# An antibody Fv against a DUF1659 protein, change by change

Here is our target, a DUF1659 domain-containing protein from Anaeromicrobium, or possibly one domain of it: MINMAVTSQSKSTKFKIVYSLGLDKDGKEVKKTKTYSNLKHNASNEDVYAVASSLIGLQSNTALEVAKLNESELISE

And here is our starting binder, an antibody Fv with heavy and light chains: VH: QVQLQQSAAELARPGASVKMSCKASGYTFTGDHIHWIKQRPGQGLEWIGYILPALGKTEYNQKFRDKTTLTADKSSSTAYMQLSSLTSEDSAVYYCARENVIGSYIAYWGQGTLVTVSA VL: QAVVTQESALTTSPGETVTLTCRSSTGIVASSVSPNWVQEKPDHLFTGLIGGVSYRVPGVPARFSGSLIGDKAALTITGAQTEDEAIYFCALKHKPHRVFGGGTKLTVL

Structure prediction before any mutation:
Amino acid sequence: MINMAVTSQSKSTKFKIVYSLGLDKDGKEVKKTKTYSNLKHNASNEDVYAVASSLIGLQSNTALEVAKLNESELISE
Amino acid sequence: QVQLQQSAAELARPGASVKMSCKASGYTFTGDHIHWIKQRPGQGLEWIGYILPALGKTEYNQKFRDKTTLTADKSSSTAYMQLSSLTSEDSAVYYCARENVIGSYIAYWGQGTLVTVSA
Amino acid sequence: QAVVTQESALTTSPGETVTLTCRSSTGIVASSVSPNWVQEKPDHLFTGLIGGVSYRVPGVPARFSGSLIGDKAALTITGAQTEDEAIYFCALKHKPHRVFGGGTKLTVL
């Protein structure tokens, strides 16, 4: 009986920054997400955070979150 | 616990330069900003600029751009500010402060470095 | 350059609620200028309290809260304590600059 394994291979890394745009007329926080692609799949957490921090510093809205997004391809052999 | 330890007071003559330090402990230089703030006696606070030590990237208040140079040494977790061409207007206490970029809060301040410029 | 204005002094009593305000010469203080509140105690002891509009710095007592009231940023101390006697600065982010207010001296009698 053949057991098929599914492995994963890292493909790309992206990161996102979630900004507060202030309150709407009902007092609810308005958020905007910016996603940045074209990072190498092995980009370190420290490097991603430093780049995000640099981008945050170039604008005045409060950053609420920085997240690293990893994409992996699933391969059946 | 985050702490910022600043260098000792400086006494200088007009036209000289001074370089002060801000040593961080309780964290390593990540992606947070180190701000520098000036306080003259009986006056409020003036923002000088910041450095992002992870990348060596700086932003300056235009008022201080020709007066100050911000640098950092990641291996020693130390940020530096150099003041050039000193005048009596530069006599003040200078603070470094760490900003957490998530939430945009400047929580941790150094104890200040007093600079006195006299003839 | 923007001018940030705060009350020069306020007096309150232990247990009372007091609100400090922060106004900008450029108009309405919105979350987009990321208001910050900083406390100065004797011997130049500075501590950050609030970031953004209402983000309380970890470890800051819950009696401190930040908000927007009308066209201003506000710092409210609910149930003031004698140890809250200090000077309070607000700072606004007017890209790329930070602009500090003149500070409010809070007396707790």

We number sequentially along each chain. Nothing here is measured in a lab; every structure and every effect is computed.

Now, the site. The heavy chain lies along a target helix running from Tyr49 to Leu58, and its CDR-H3 reaches across to target Ala63 through Val66. The light chain meets the intervening loop, Gln59 to Thr62, and a strand at target Gly22. This starting design is our first running best.

## Heavy I102M

We modify the binder through heavy I102M, and its predicted affinity falls sharply. Heavy Ile102, in CDR-H3, packs against target Leu64, Glu65 and Val66. With methionine, no reliable binding pose emerges. Both side chains are hydrophobic, so the likely difference is shape: isoleucine is compact and branched, methionine long and flexible. We keep isoleucine.

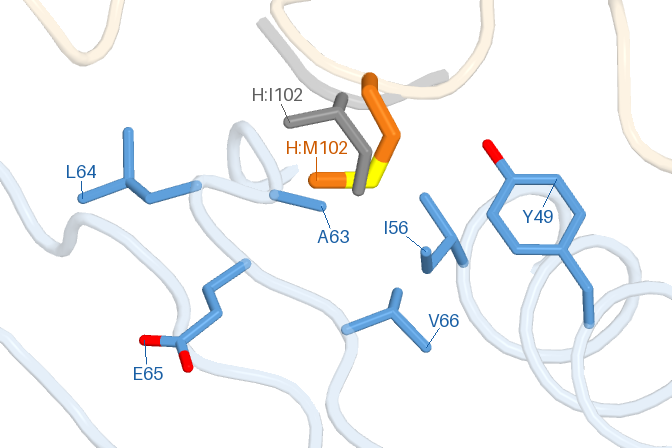
Heavy I102M near target Leu64, Glu65 and Val66, with the old side chain gray, the new one orange and target residues blue. Throughout, dashed lines are the polar contacts of just the one model drawn; a bond that most other predictions lack is treated as absent in the text.

## Light S32G and S54R

For light S32G with S54R, the predicted change in binding is an increase. In CDR-L1, Gly32 gives up the backbone hydrogen bond that Ser32 makes to target Ser60. In CDR-L2, Ser54 has no steady contact, whereas Arg54 lies against target Leu23 and forms a salt bridge with Glu29. Reaching that acid is a plausible benefit, though we cannot separate the two changes. Heavy Tyr50 also loses its bond to target Gly57. This design becomes the running best.

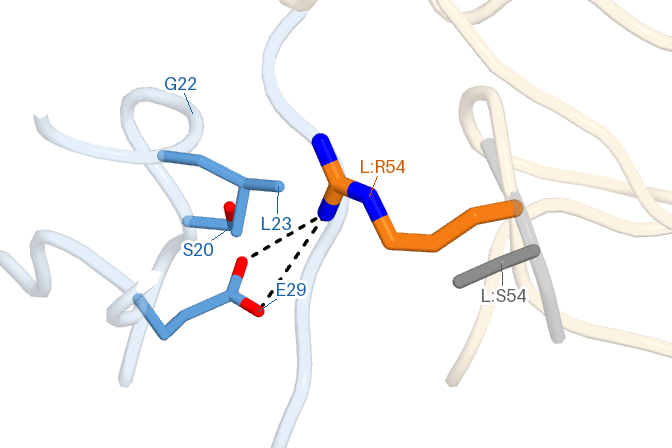
Light S54R beside target Leu23 and Glu29.

## Light K93L

Light K93L makes the Fv bind worse, as modelled. Lys93, in CDR-L3, donates a hydrogen bond to the backbone of target Gln59, and both packs against and bonds to Ser60. Leucine holds none of these contacts, and bonds from heavy His33 and light Ser31 disappear too. A shorter side chain with no donor probably suits this polar loop poorly. Lysine stays.

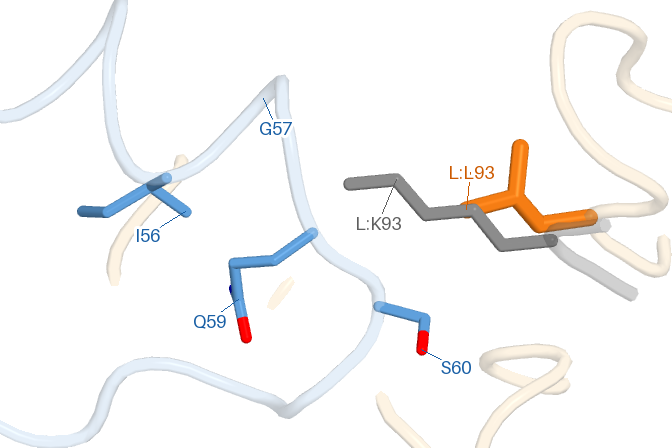
Light K93L near target Gln59 and Ser60.

## Light K95G

The predicted effect of light K95G, judged against the running best, is an improvement. This CDR-L3 lysine rests on target Leu58. Glycine instead makes a backbone hydrogen bond to Ser60, while light Pro96 takes over the packing on Leu58. Light Lys93 gains a bond to the backbone of target Ile56, and heavy Tyr50 regains Gly57. Removing the side chain seems to let the loop settle, despite lost contacts at light Ser31 and heavy Ile102. We carry it forward.

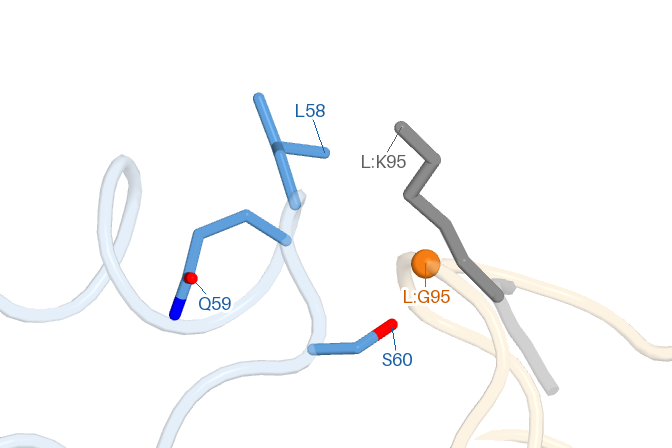
Light K95G beside target Leu58, Gln59 and Ser60.

## Heavy I102F and light G52S

Try heavy I102F with light G52S, and modelled binding drops steeply. Heavy Ile102 now packs on target Ala63, Leu64 and Glu65, while light Gly52, in CDR-L2, just grazes Thr62. The variant has no dependable pose. Given the methionine result, we might suspect a poor fit for the ring, but the serine could contribute. We keep neither.

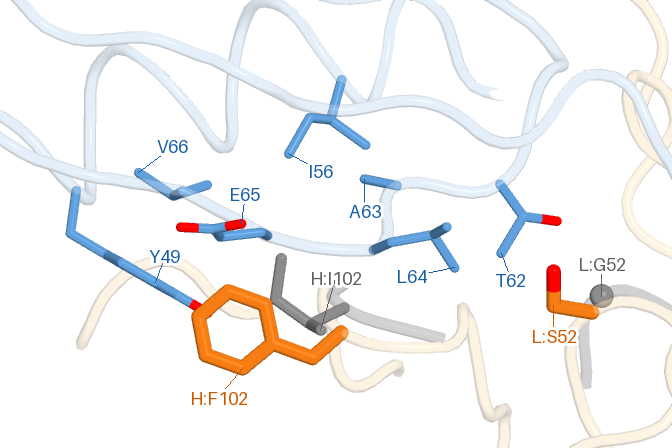
Heavy I102F and light G52S laid onto the earlier pose, near target Thr62 through Val66.

## Light V33H

With light V33H, predicted affinity holds about steady. Valine and histidine both only brush target Ser60 from CDR-L1. Nearby bonds reshuffle: light Gly32 gains a backbone bond to Ser60, while light Lys93 and Gly95 lose theirs. It looks like an even trade, and valine stays.

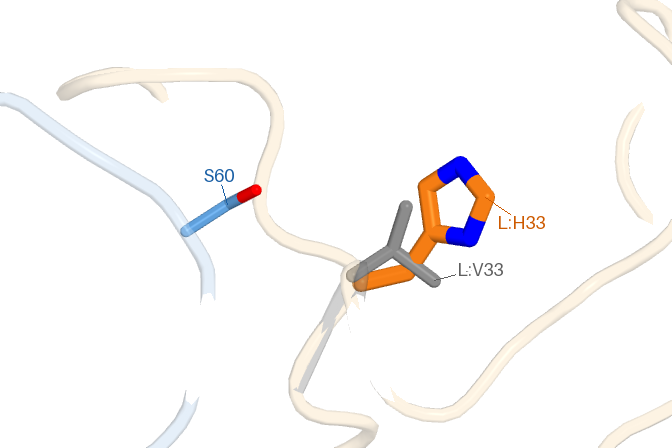
Light V33H next to target Ser60.

## Heavy Y105K

For heavy Y105K, the computed change in binding is essentially none. Although this position belongs to CDR-H3, neither tyrosine nor lysine steadily touches the target, which may be why it tolerates such different chemistry. The running best is unchanged.

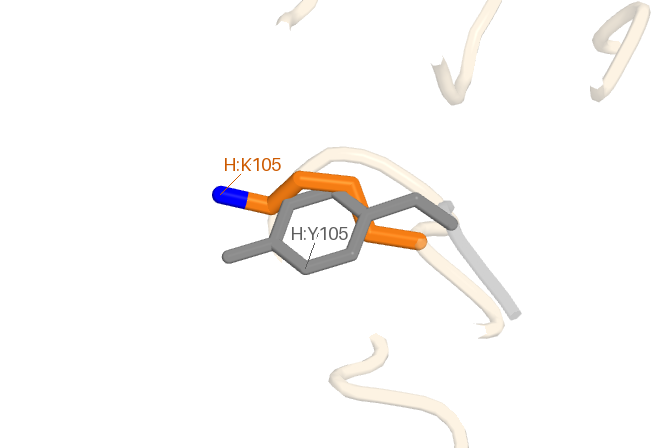
Heavy Y105K, with no target residue close enough to draw.

## Heavy L52R and S104L

Heavy L52R with S104L is predicted to make the Fv bind far worse. Leu52, in CDR-H2, packs on target Ser53 and Ser54; Ser104, in CDR-H3, hardly reaches Thr62. After the changes, no convincing pose remains. A long, charged arginine may fit badly against the helix, or leucine may crowd CDR-H3. We discard both.

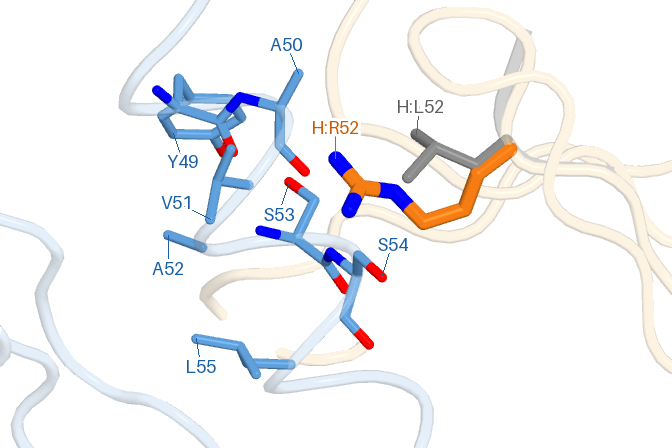
Heavy L52R laid onto the earlier pose, beside target Ser53 and Ser54.

## Heavy L52F and V101P

The effect of heavy L52F with V101P is a reduction in predicted binding. Phe52 keeps leucine's contacts and adds target Ala50. In CDR-H3, Val101 packs on target Tyr49, Ser53 and Ile56, but proline misses Ile56. Heavy His33 and Tyr50 also lose their bonds to the helix backbone. The larger ring or the rigid proline may unsettle the fit, despite new light-chain bonds to target Ser20. Neither is kept.

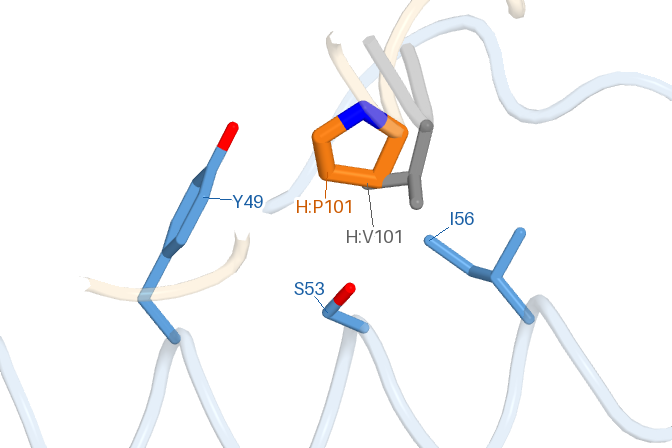
Heavy V101P against target Tyr49, Ser53 and Ile56.

## Heavy Y50R

Try heavy Y50R, and binding drops a long way, according to the model. Tyr50, in CDR-H2, hydrogen-bonds to the backbone of target Gly57, which arginine scarcely touches. Heavy His33 and light Ser34 lose backbone partners as well. Remember that an earlier design improves while losing the Gly57 bond, so that bond is unlikely to be the whole explanation. Perhaps the ring supports its neighbors, or the charge is unwelcome. Tyrosine stays.

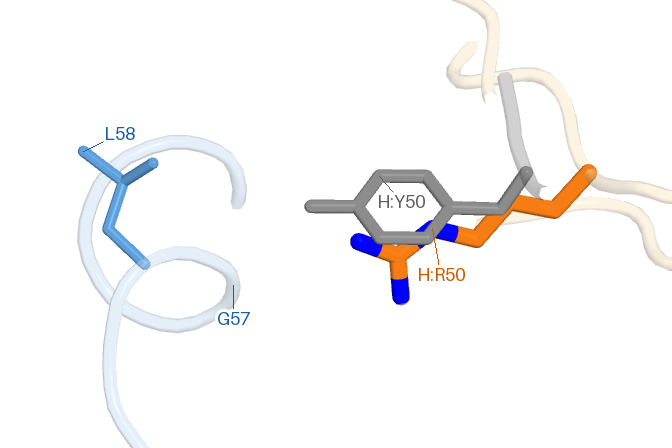
Heavy Y50R near target Gly57 and Leu58.

## Heavy G31Y and S104K

We introduce heavy G31Y and S104K, and expected affinity falls sharply. In CDR-H1, Tyr31 retains glycine's backbone bond to target Ser53 and adds packing on Tyr49, Ala50 and Ser53. Lys104 grazes target Leu64 rather than Thr62. But the whole pose shifts, and heavy His33, Tyr50 and Leu52 each lose a helix contact. Added bulk at either position may displace the Fv, so new contacts need not mean progress. We set both aside.

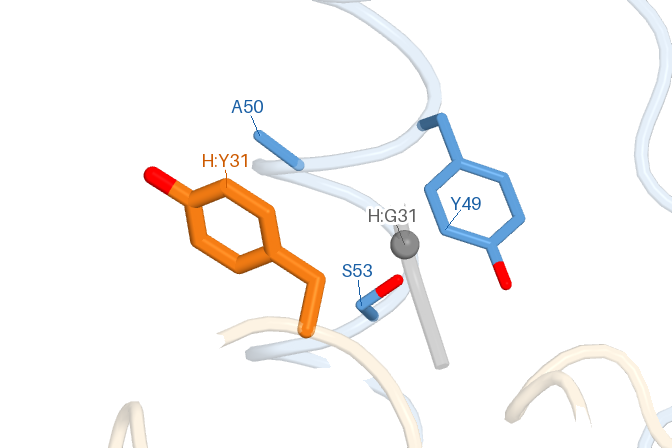
Heavy G31Y beside target Tyr49, Ala50 and Ser53.

## Heavy D32I and H33W

For heavy D32I with H33W, both in CDR-H1, the predicted change in binding is a decrease. Asp32 only skims target Tyr49, and isoleucine makes no lasting contact. His33 hydrogen-bonds to the backbone of target Ser53; tryptophan packs on Ile56 and Gly57 instead. Heavy Gly31 loses its Ser53 bond too. The new packing apparently fails to replace that polar anchoring, though either change could be responsible. The running best stands.

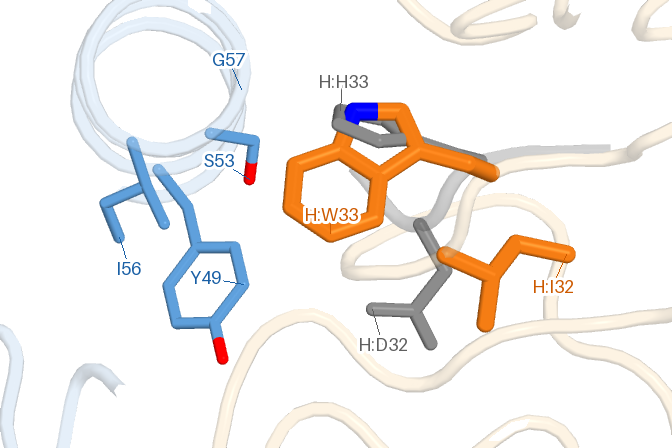
Heavy H33W and D32I near target Tyr49, Ser53, Ile56 and Gly57.

## Light G52P and K93R

Light G52P with K93R makes the modelled Fv bind worse. Pro52 packs on target Thr62, which glycine merely brushes. Arg93 preserves lysine's bonds to the backbone of target Ile56 and Gln59, but drops the backbone bond to Ser60. Heavy Lys57, Val101 and Ile102 each lose a contact. Proline's stiffness or arginine's broader tip may disturb the fit; we cannot tell which, and keep neither.

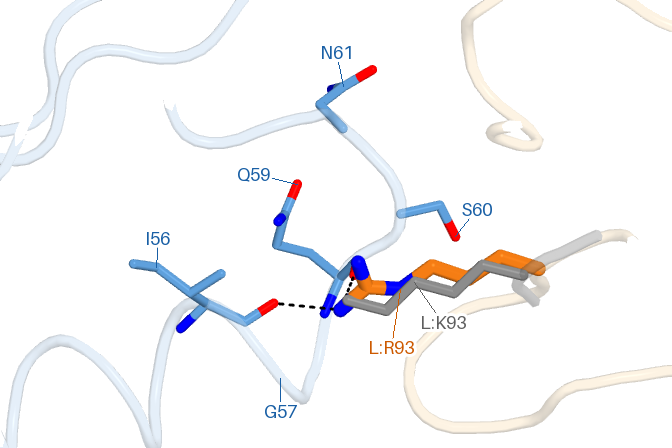
Light K93R beside target Ile56, Gln59 and Ser60.

## Heavy K57L and G103Y

Against the running best, the predicted effect of heavy K57L with G103Y is an improvement. In CDR-H2, Leu57 surrenders lysine's hydrogen bond to target Ser54. In CDR-H3, Tyr103 keeps glycine's backbone-to-backbone bond with target Ala63 and adds packing on Leu64. Light Ser31 regains bonds to the backbone of target Leu21 and Gly22, while light Ser34 loses two backbone partners. Covering an exposed leucine with a ring could explain the gain, but neither change is tested alone. Both go forward.

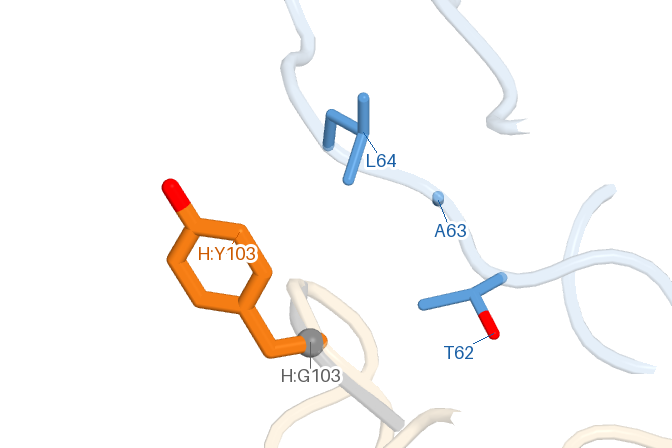
Heavy G103Y against target Thr62, Ala63 and Leu64.

## Heavy L55M

Try heavy L55M, and binding holds roughly level in the prediction. Leu55, in CDR-H2, packs on target Ala50; methionine does the same and also reaches Val51. Either hydrophobic side chain seems adequate here, and leucine stays.

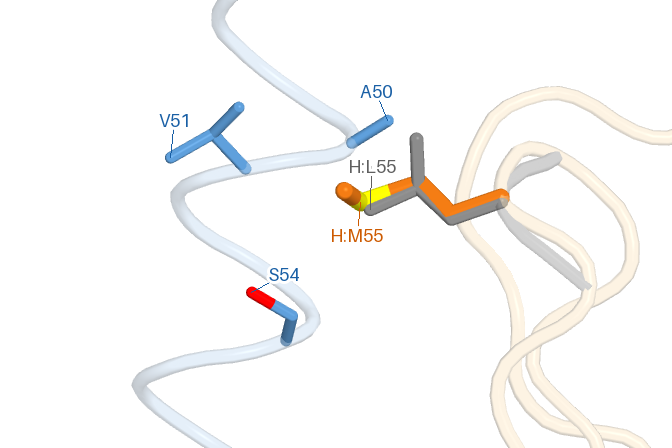
Heavy L55M near target Ala50, Val51 and Ser54.

## The resulting design

Our best design overall carries heavy K57L and G103Y, with light S32G, S54R and K95G. Its modelled interface is confident, and it is predicted to bind far better than the start.

Here is its sequence: VH: QVQLQQSAAELARPGASVKMSCKASGYTFTGDHIHWIKQRPGQGLEWIGYILPALGLTEYNQKFRDKTTLTADKSSSTAYMQLSSLTSEDSAVYYCARENVIYSYIAYWGQGTLVTVSA VL: QAVVTQESALTTSPGETVTLTCRSSTGIVASGVSPNWVQEKPDHLFTGLIGGVRYRVPGVPARFSGSLIGDKAALTITGAQTEDEAIYFCALKHGPHRVFGGGTKLTVL

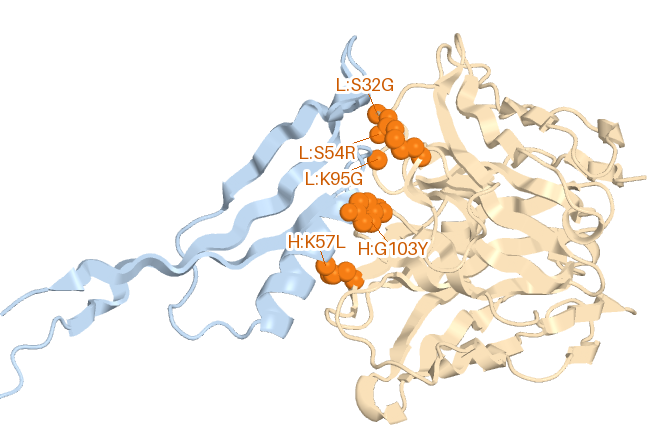
The whole final complex, target pale blue and binder pale orange, with side chains that differ from the start as orange spheres.

## What this target wants

Along the target helix, the predictions favor modest hydrophobic side chains at heavy 52, 55 and 101, with heavy Gly31 and His33 bonding to Ser53 and heavy Tyr50 facing Gly57. At target Ala63 to Glu65, they favor isoleucine at heavy 102 and accommodate tyrosine at heavy 103.

For the target loop, they favor light Lys93 as a donor to the backbone, with glycine at light 95. Light Ser31 and Ser34 add hydrogen bonds, and light Arg54 offers a positive charge to target Glu29, although its benefit, like that of heavy Tyr103, appears only in a pair.

The predictions argue most directly against methionine at heavy 102, arginine at heavy 50 and leucine at light 93. Paired changes also counsel caution about enlarging heavy 31, 33, 52 or 104, or light 52. Above all, they favor adding contacts without displacing the ones that hold the Fv on the helix.